Side-chain changes in a minibinder against a Campylobacter Mop domain

This site on a Mop domain-containing protein from Campylobacter posed a mixed chemical problem. Basic side chains, serines and exposed backbone lay alongside hydrophobic strand residues, so a binder had to cover greasy surface without stranding polar groups away from water. Nothing was measured in a lab: every structure and every effect here was computed.

Target: MNRILAKVVKIQENGALHKVNFSSQIGNLSLVSLDLNLKIDQEVTLGFKSSAVAIGRLNDDMLSYSNQIKVKIRSIEKGQILTKVVASVNQEFITSIITTDSANRLNLKVEENAVFLIKATDVFVVSYD

Starting binder: MSLAELMKKFAKAKTSEEKEEIAKKIADKALEIGKKNGLTAEDVLDVFGDEFGNPQAYIELNLLVERIVKERNQ

Predicted starting complex, target first:
Amino acid sequence: MNRILAKVVKIQENGALHKVNFSSQIGNLSLVSLDLNLKIDQEVTLGFKSSAVAIGRLNDDMLSYSNQIKVKIRSIEKGQILTKVVASVNQEFITSIITTDSANRLNLKVEENAVFLIKATDVFVVSYD
Amino acid sequence: MSLAELMKKFAKAKTSEEKEEIAKKIADKALEIGKKNGLTAEDVLDVFGDEFGNPQAYIELNLLVERIVKERNQ
């Protein structure tokens, strides 16, 4: 599980459905969830699964992912079926787990700049801190 | 019992003792799978942890398994 400290900057509500925008060390983040109890300026720990992190190229931002994070790839650990990619933004590290076939097709290289992609519905609040 | 079945049992467990017992079995299974595939137990849970679609249960399980694995490595 990826964990990022973040601060609430905007809240949009329609009934029980909430869309929340945050500031963080990895940039602006957003989530969509039900039954959130958050306030502007509240600090929280956000979470998202490494398997929910897709990887794209810098020149393709025409995607439906609300969270598009420019990263530098720090390690690539290829297994037979799954590949673990660790990347950095500032001093934060983010892990993505994709299929090895996808890693090969993307031709990922260590020290390459890439985009980590996370849907707003795949981000959750881990703790209020 | 499969990892998926254990995760479904965890999501339905109602007591801390049941959750702890199931989480220990999940940790064992996740460590076994991860060792064969170059993944940590945490990585295995991230890949397979949405079997029950409940983020609250996933968060709780992930934190329990992380603690259990850390205690075993001491």
């Amino acid at each position: 599980m990826n964990r990022i400290l973040a601060k609430v900057v905007k809240i949009q509500e329609n009934g029980a459905l909430h869309k929340v925008n945050f500031s963080s060390q990895i940039g602006n983040l957003s989530l969509v969830s039900l039954d959130l109890n958050l306030k502007i300026d509240q600090e929280v720990t956000l979470g998202f699964k490494s398997s929910a992190v897709a990887i794209g190229r810098l020149n393709d931002d025409m995607l439906s992912y609300s969270n598009q994070i420019k990263v530098k790839i720090r390690s690539i650990e290829k297994g037979q079926i799954l590949t673990k990619v660790v990347a950095s933004v500032n001093q934060e590290f983010i892990t993505s787990i994709i299929t090895t076939d996808s890693a090969n097709r993307l031709n990922l290289k260590v020290e390459e700049n890439a985009v980590f992609l996370i849907k707003a519905t795949d981000v959750f609040v881990v703790s209020y801190d | 019992m499969s990892l998926a079945e254990l995760m479904k049992k965890f999501a339905k467990a109602k007591t801390s003792e049941e959750k702890e017992e199931i989480a220990k079995k999940i940790a064992d299974k996740a460590l076994e799978i991860g060792k064969k595939n170059g993944l940590t137990a945490e990585d295995v849970l991230d890949v397979f942890g949405d079997e029950f679609g409940n983020p609250q249960a996933y968060i709780e399980l992930n934190l329990l398994v992380e603690r259990i694995v850390k205690e075993r490595n001491q």

The 74-residue binder met the target mainly through its third and fourth helices. Each mutant was built on, and compared with, the best design so far, called the incumbent.

1. A57S added a hydroxyl to binder Ala57, a helix 4 residue with no persistent target contact. Grafting it onto the incumbent left the predicted grip about the same. Serine found no partner on the target either, which probably explained the indifference, and alanine stayed.

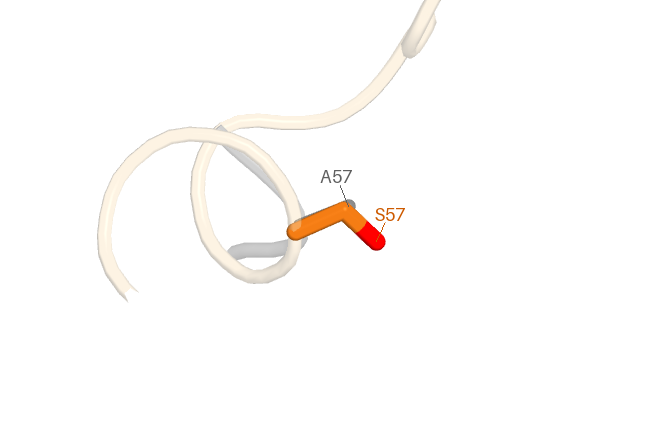
The A57S site, with no target residue near enough to draw; close-ups show old side chains in gray, new ones in orange and target residues in blue. Only one of the repeated predictions is pictured each time, with dashes for its possible hydrogen bonds; the text goes by what most predictions agree on, which may be fewer bonds.

2. E42K and E66R reversed two binder charges. Glu42 in helix 3 had hydrogen-bonded to the backbone of target Met1, and Glu66 in helix 4 had formed a salt bridge with target Arg3. Predicted binding showed a loss relative to the incumbent, and the binder could not be placed reliably. Repulsion near Arg3 was plausible, but neither mutation could be blamed alone.

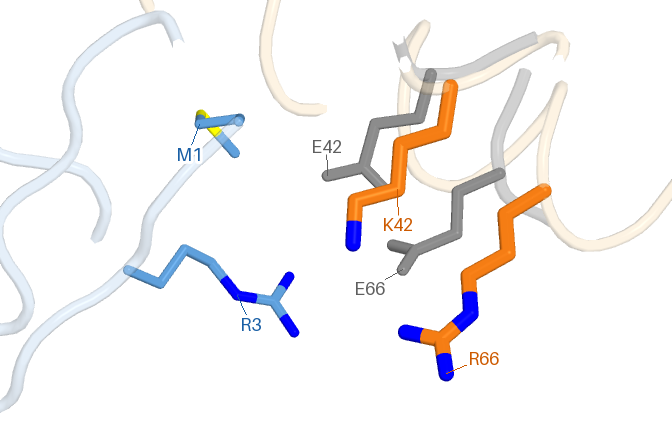
E42K and E66R with target Met1 and Arg3.

3. N62H put an imidazole in helix 4, where binder Asn62 had rested against target Met1. The mutation seemed not to matter for modelled binding. Histidine leaned on the same methionine and apparently offered nothing more, so the starting design remained the incumbent.

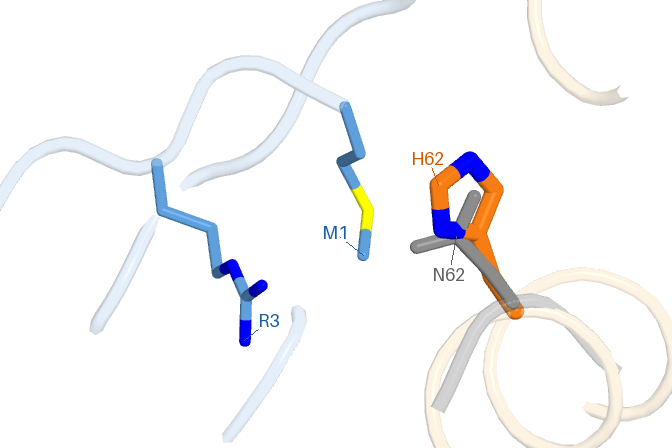
N62H beside target Met1 and Arg3.

4. D46Y and V47H enlarged two neighbors in helix 3. Binder Asp46 had hydrogen-bonded to the backbone of target Met1 and Ser50 and to the Ser50 hydroxyl, lain against target Lys49 and Ser50, and bonded through its own backbone to target Ser51. Binder Val47 had touched target Ser51, Leu82 and Ile97. The computed verdict was an impaired binder, with no trustworthy pose. Two rings may have overcrowded this patch, though their effects could not be separated.

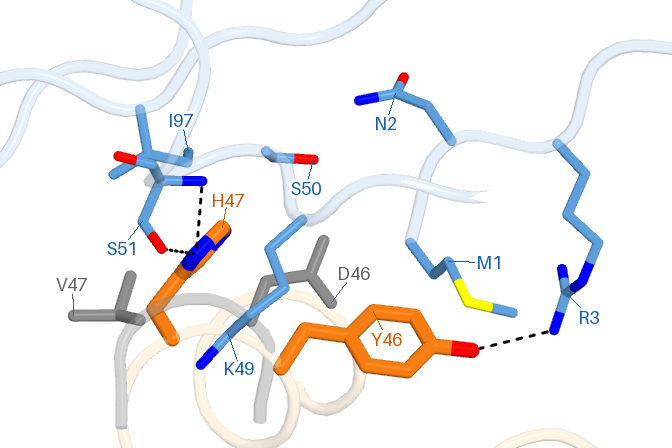
D46Y and V47H among target Met1, Lys49, Ser50, Ser51 and Ile97.

5. D46H changed only binder Asp46, the hub of those hydrogen bonds to target Met1, Ser50 and Ser51. In the modelled complex, the mutant bound less favorably than the incumbent. Its placement was too uncertain to assign contacts, but the result suggested that a ring here was harmful even with binder Val47 intact.

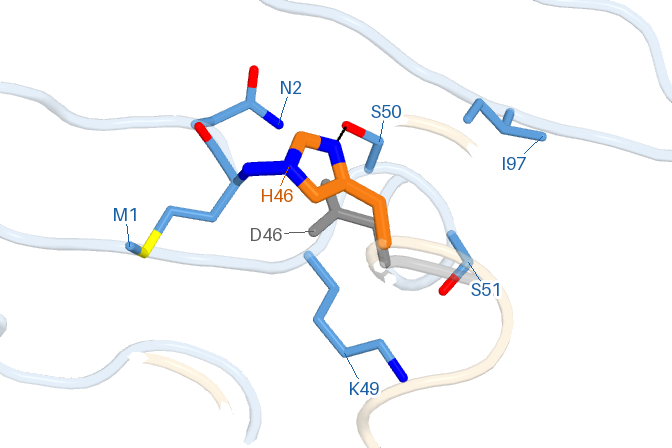
D46H with target Met1, Lys49, Ser50 and Ser51.

6. N62Y placed a phenol where binder Asn62 had simply touched target Met1. The change seemed to help predicted binding, and this mutant became the incumbent. Tyr62 lay against Met1 and also hydrogen-bonded to its backbone, while binder Glu42 gave up its own bond there. Tyrosine probably suited the site because one rigid side chain could supply both packing and a well-placed hydroxyl.

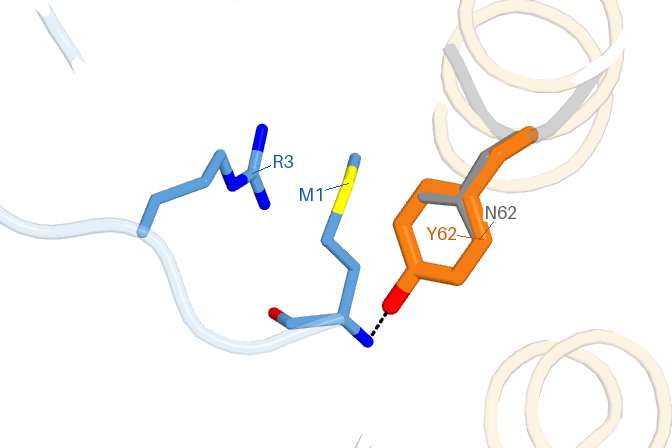
N62Y beside target Met1 and Arg3.

7. Y62M exchanged that tyrosine, with its packing and hydrogen bond to target Met1, for a flexible thioether. Putting it into the incumbent loosened the predicted grip. Binder Met62 still touched Met1 but made no hydrogen bond. Since asparagine, histidine and methionine all offered packing alone, the bond was the likeliest source of tyrosine's advantage, and Tyr62 was kept.

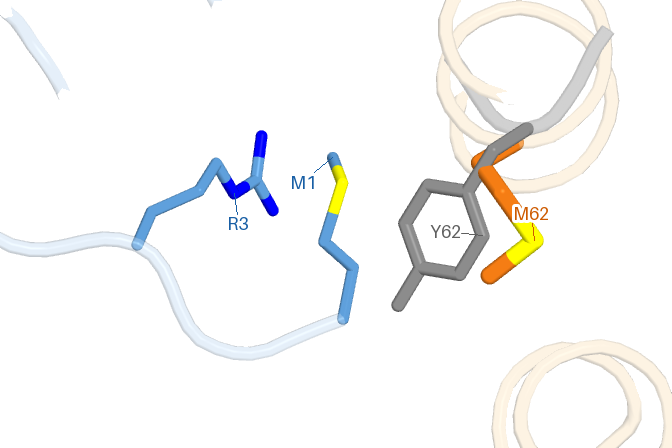
Y62M with target Met1 and Arg3.

8. D46N swapped acid for amide at binder Asp46, which had engaged target Met1, Lys49, Ser50 and Ser51. The result for computed binding was a loss against the incumbent. Asn46 kept the bonds involving backbone but lost the Ser50 side-chain bond and the Lys49 contact; elsewhere, binder Gln56 gained a bond to the backbone of target Val125. With size nearly unchanged, trading an acceptor oxygen for a donor nitrogen may have mismatched the site.

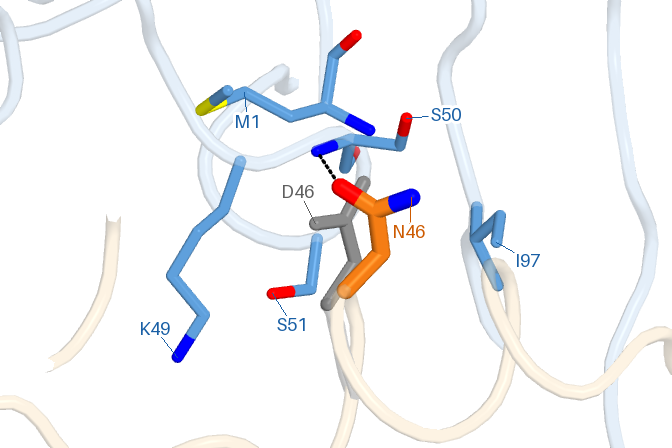
D46N among target Met1, Lys49, Ser50, Ser51 and Ile97.

9. D46W put an indole in place of the same aspartate, amid its hydrogen bonds to target Met1, Ser50 and Ser51. The predicted verdict was a severely impaired binder. No dependable arrangement of the complex emerged. As with histidine, the ring was probably too bulky for this polar niche.

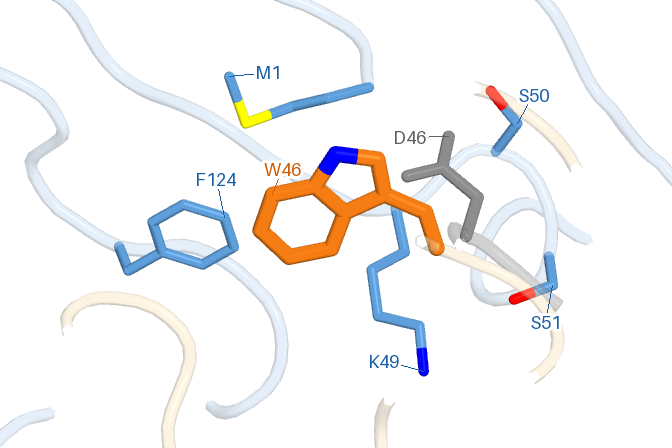
D46W with target Met1, Lys49, Ser50, Ser51 and Phe124.

10. D46S shortened binder Asp46 and removed its charge beside target Met1, Lys49 and Ser50. As modelled, the mutant bound about as favorably as the incumbent, which kept its place. Ser46 lost the packing but retained the hydrogen bonds, including the one to the Ser50 hydroxyl, and added main-chain bonds with target Ser50 and Ser51. Binder Phe48 also reached target Leu82. Charge therefore looked dispensable, provided a small oxygen-bearing side chain maintained the network.

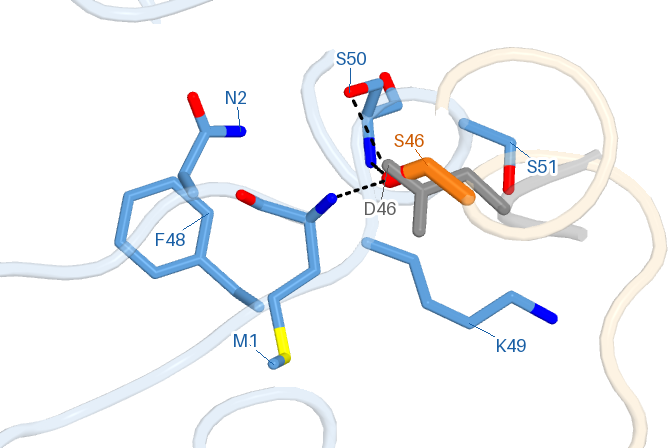
D46S with target Met1, Lys49, Ser50 and Ser51.

11. D43W replaced binder Asp43 in helix 3, which had formed a salt bridge with target Lys84 and touched target Ile97. The change seemed to hurt predicted binding. Tryptophan lay against both residues but could not pair with the lysine's charge, suggesting that extra hydrophobic surface was a poor substitute for the ion pair.

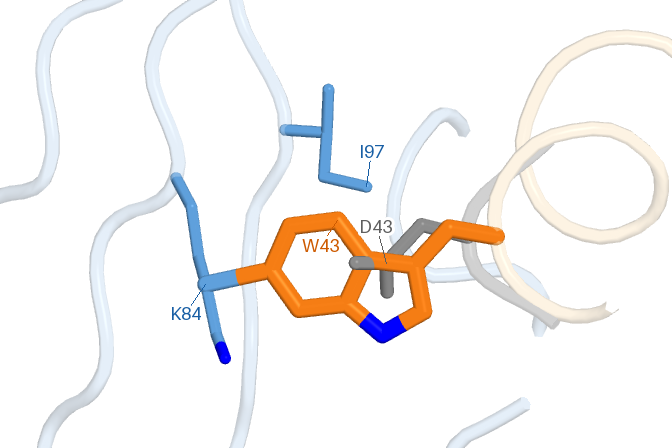
D43W with target Lys84 and Ile97.

12. G38A added a methyl to a binder loop glycine that had grazed target Glu77, while E66D shortened the acid paired with target Arg3. Together they weakened the predicted grip and left the binder's position uncertain. Alanine might have strained the loop, or aspartate might have fallen short of Arg3; the double mutant could not distinguish these explanations.

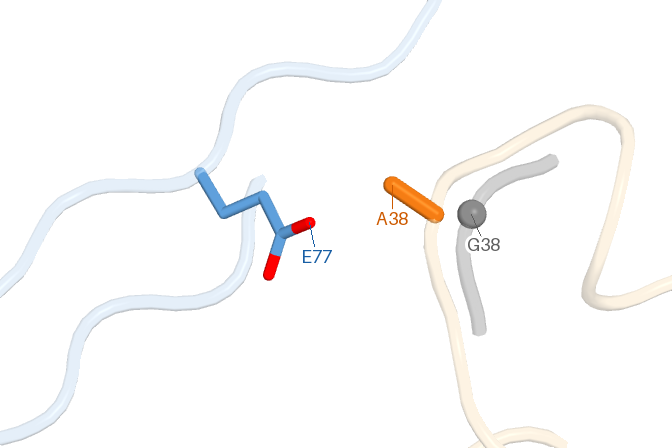
G38A near target Glu77.

13. L61A trimmed binder Leu61, a helix 4 residue next to Tyr62 with no lasting target contact. Computed binding showed a large gain, making this the new incumbent. Ala61 had no steady contact either, but the interface shifted. Binder Asp50 gained a salt bridge to target Lys49 as binder Gly49 lost its backbone bond to that lysine, and binder Ile59 traded target Val126 for Met1. The effect was presumably indirect, perhaps because the helices could settle differently.

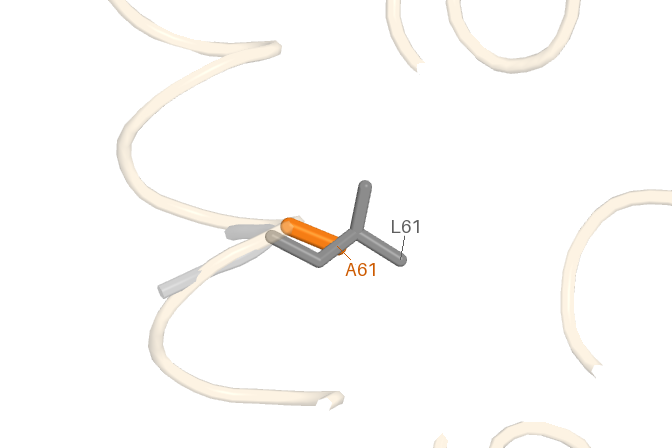
The L61A site, with no target residue close enough to be drawn.

14. N37A removed an amide from binder helix 2 that had only brushed target Gly79, and P55T replaced a helix 4 proline with no stable target contact. The pair seemed to help modelled binding, and both mutations joined the incumbent. Ala37 still only skimmed Gly79, whereas Thr55 now sat against target Phe124. That contact was an attractive explanation, but alanine also favors helices, and neither mutation was tested alone.

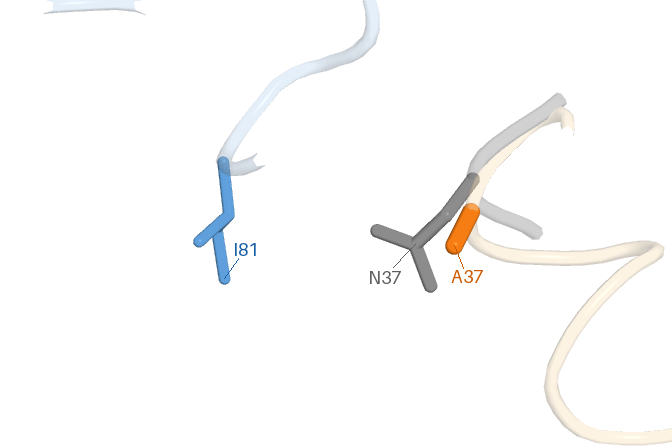
N37A near target Ile81.

15. D46N was tried again in this newer background, where binder Asp46 still engaged target Met1, Lys49, Ser50 and Ser51. The computed verdict was a greatly impaired binder. Asparagine again lost the Ser50 side-chain bond and the Lys49 contact. Binder Glu51 replaced Asp50 as the salt-bridge partner of Lys49, and binder Tyr58 left target Met1 and Phe124. New contacts from binder Gly49 to Lys49 and binder Leu63 to Met1 did not compensate. A local mismatch appeared to have spread across the interface.

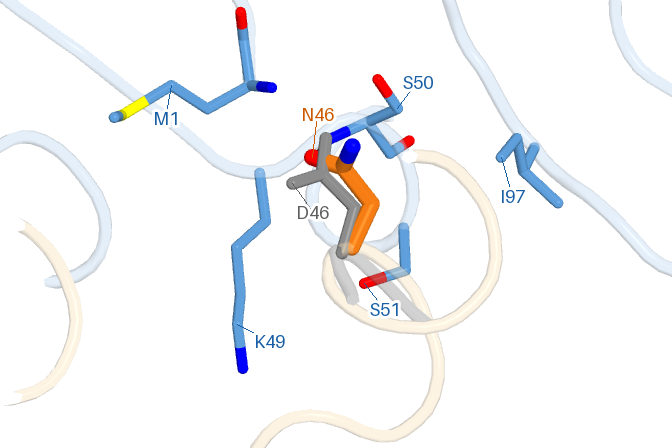
D46N with target Met1, Lys49, Ser50, Ser51 and Ile97.

16. I22V and E60D each removed one carbon, from binder Ile22 in helix 2 and Glu60 in helix 4, neither in regular contact with the target. In the modelled complex, the mutant bound far less favorably than the incumbent. The new residues also lacked steady contacts, yet binder Val47 left target Leu82 and binder Tyr58 left target Phe124. Target Lys49 again exchanged binder Asp50 for Glu51 and the Gly49 backbone. The contacts did not reveal how either mutation might have caused this shift.

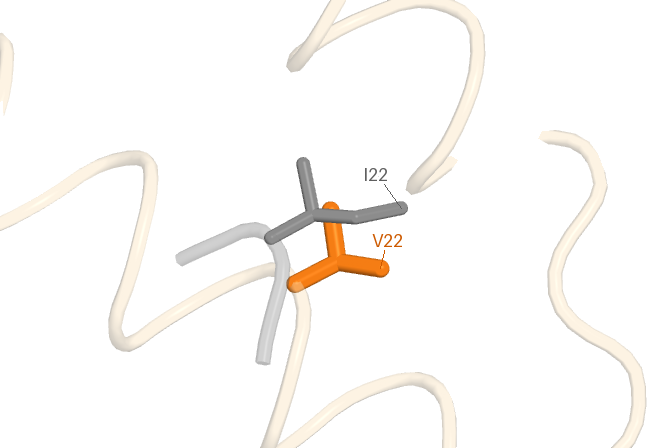
The I22V site, with no target residue within drawing range.

The best design overall was mutant 14, carrying N37A, P55T, L61A and N62Y. It was predicted to bind far better than the starting design, with a confidently modelled interface.

Final binder: MSLAELMKKFAKAKTSEEKEEIAKKIADKALEIGKKAGLTAEDVLDVFGDEFGNTQAYIEAYLLVERIVKERNQ

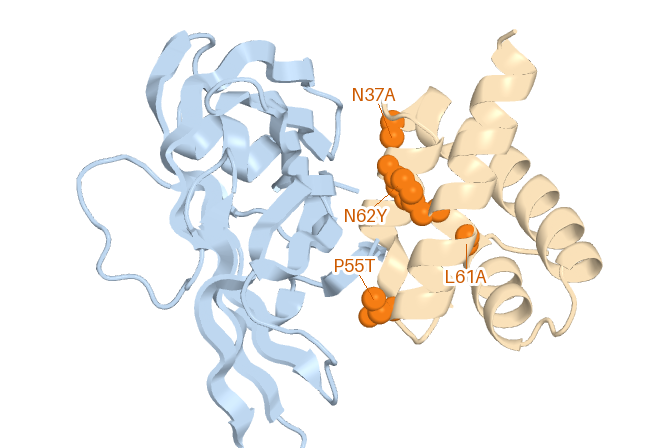
The whole final complex, with the target in pale blue, the binder in pale orange and side chains that differ from the start as orange spheres.

On binder helix 3, the predictions favored a small hydrogen-bonding side chain at position 46, facing target Met1, Ser50 and Ser51. Aspartate and serine both served, whereas asparagine and rings did not. Around it, binder Val47 covered target Leu82 and Ile97, and binder acids met the target's bases: Asp43 with Lys84, Asp50 with Lys49 and, from helix 4, Glu66 with Arg3. Of these three acids, only Asp43 was tested alone.

On helix 4, the predictions favored tyrosine at 62, both touching and hydrogen-bonding to target Met1, and alanine over leucine at 61. In the final complex, binder Thr55, Tyr58 and Ile59 gathered around target Phe124, with the latter two also touching Met1 and Ile59 again reaching target Val126. The changes to avoid were bulk or an amide at 46, hydrophobic replacements that sacrificed a polar bond at 43 or 62, and the paired charge reversal at 42 and 66. Even conservative mutations away from the interface called for care, since the pair at 22 and 60 carried a large predicted cost.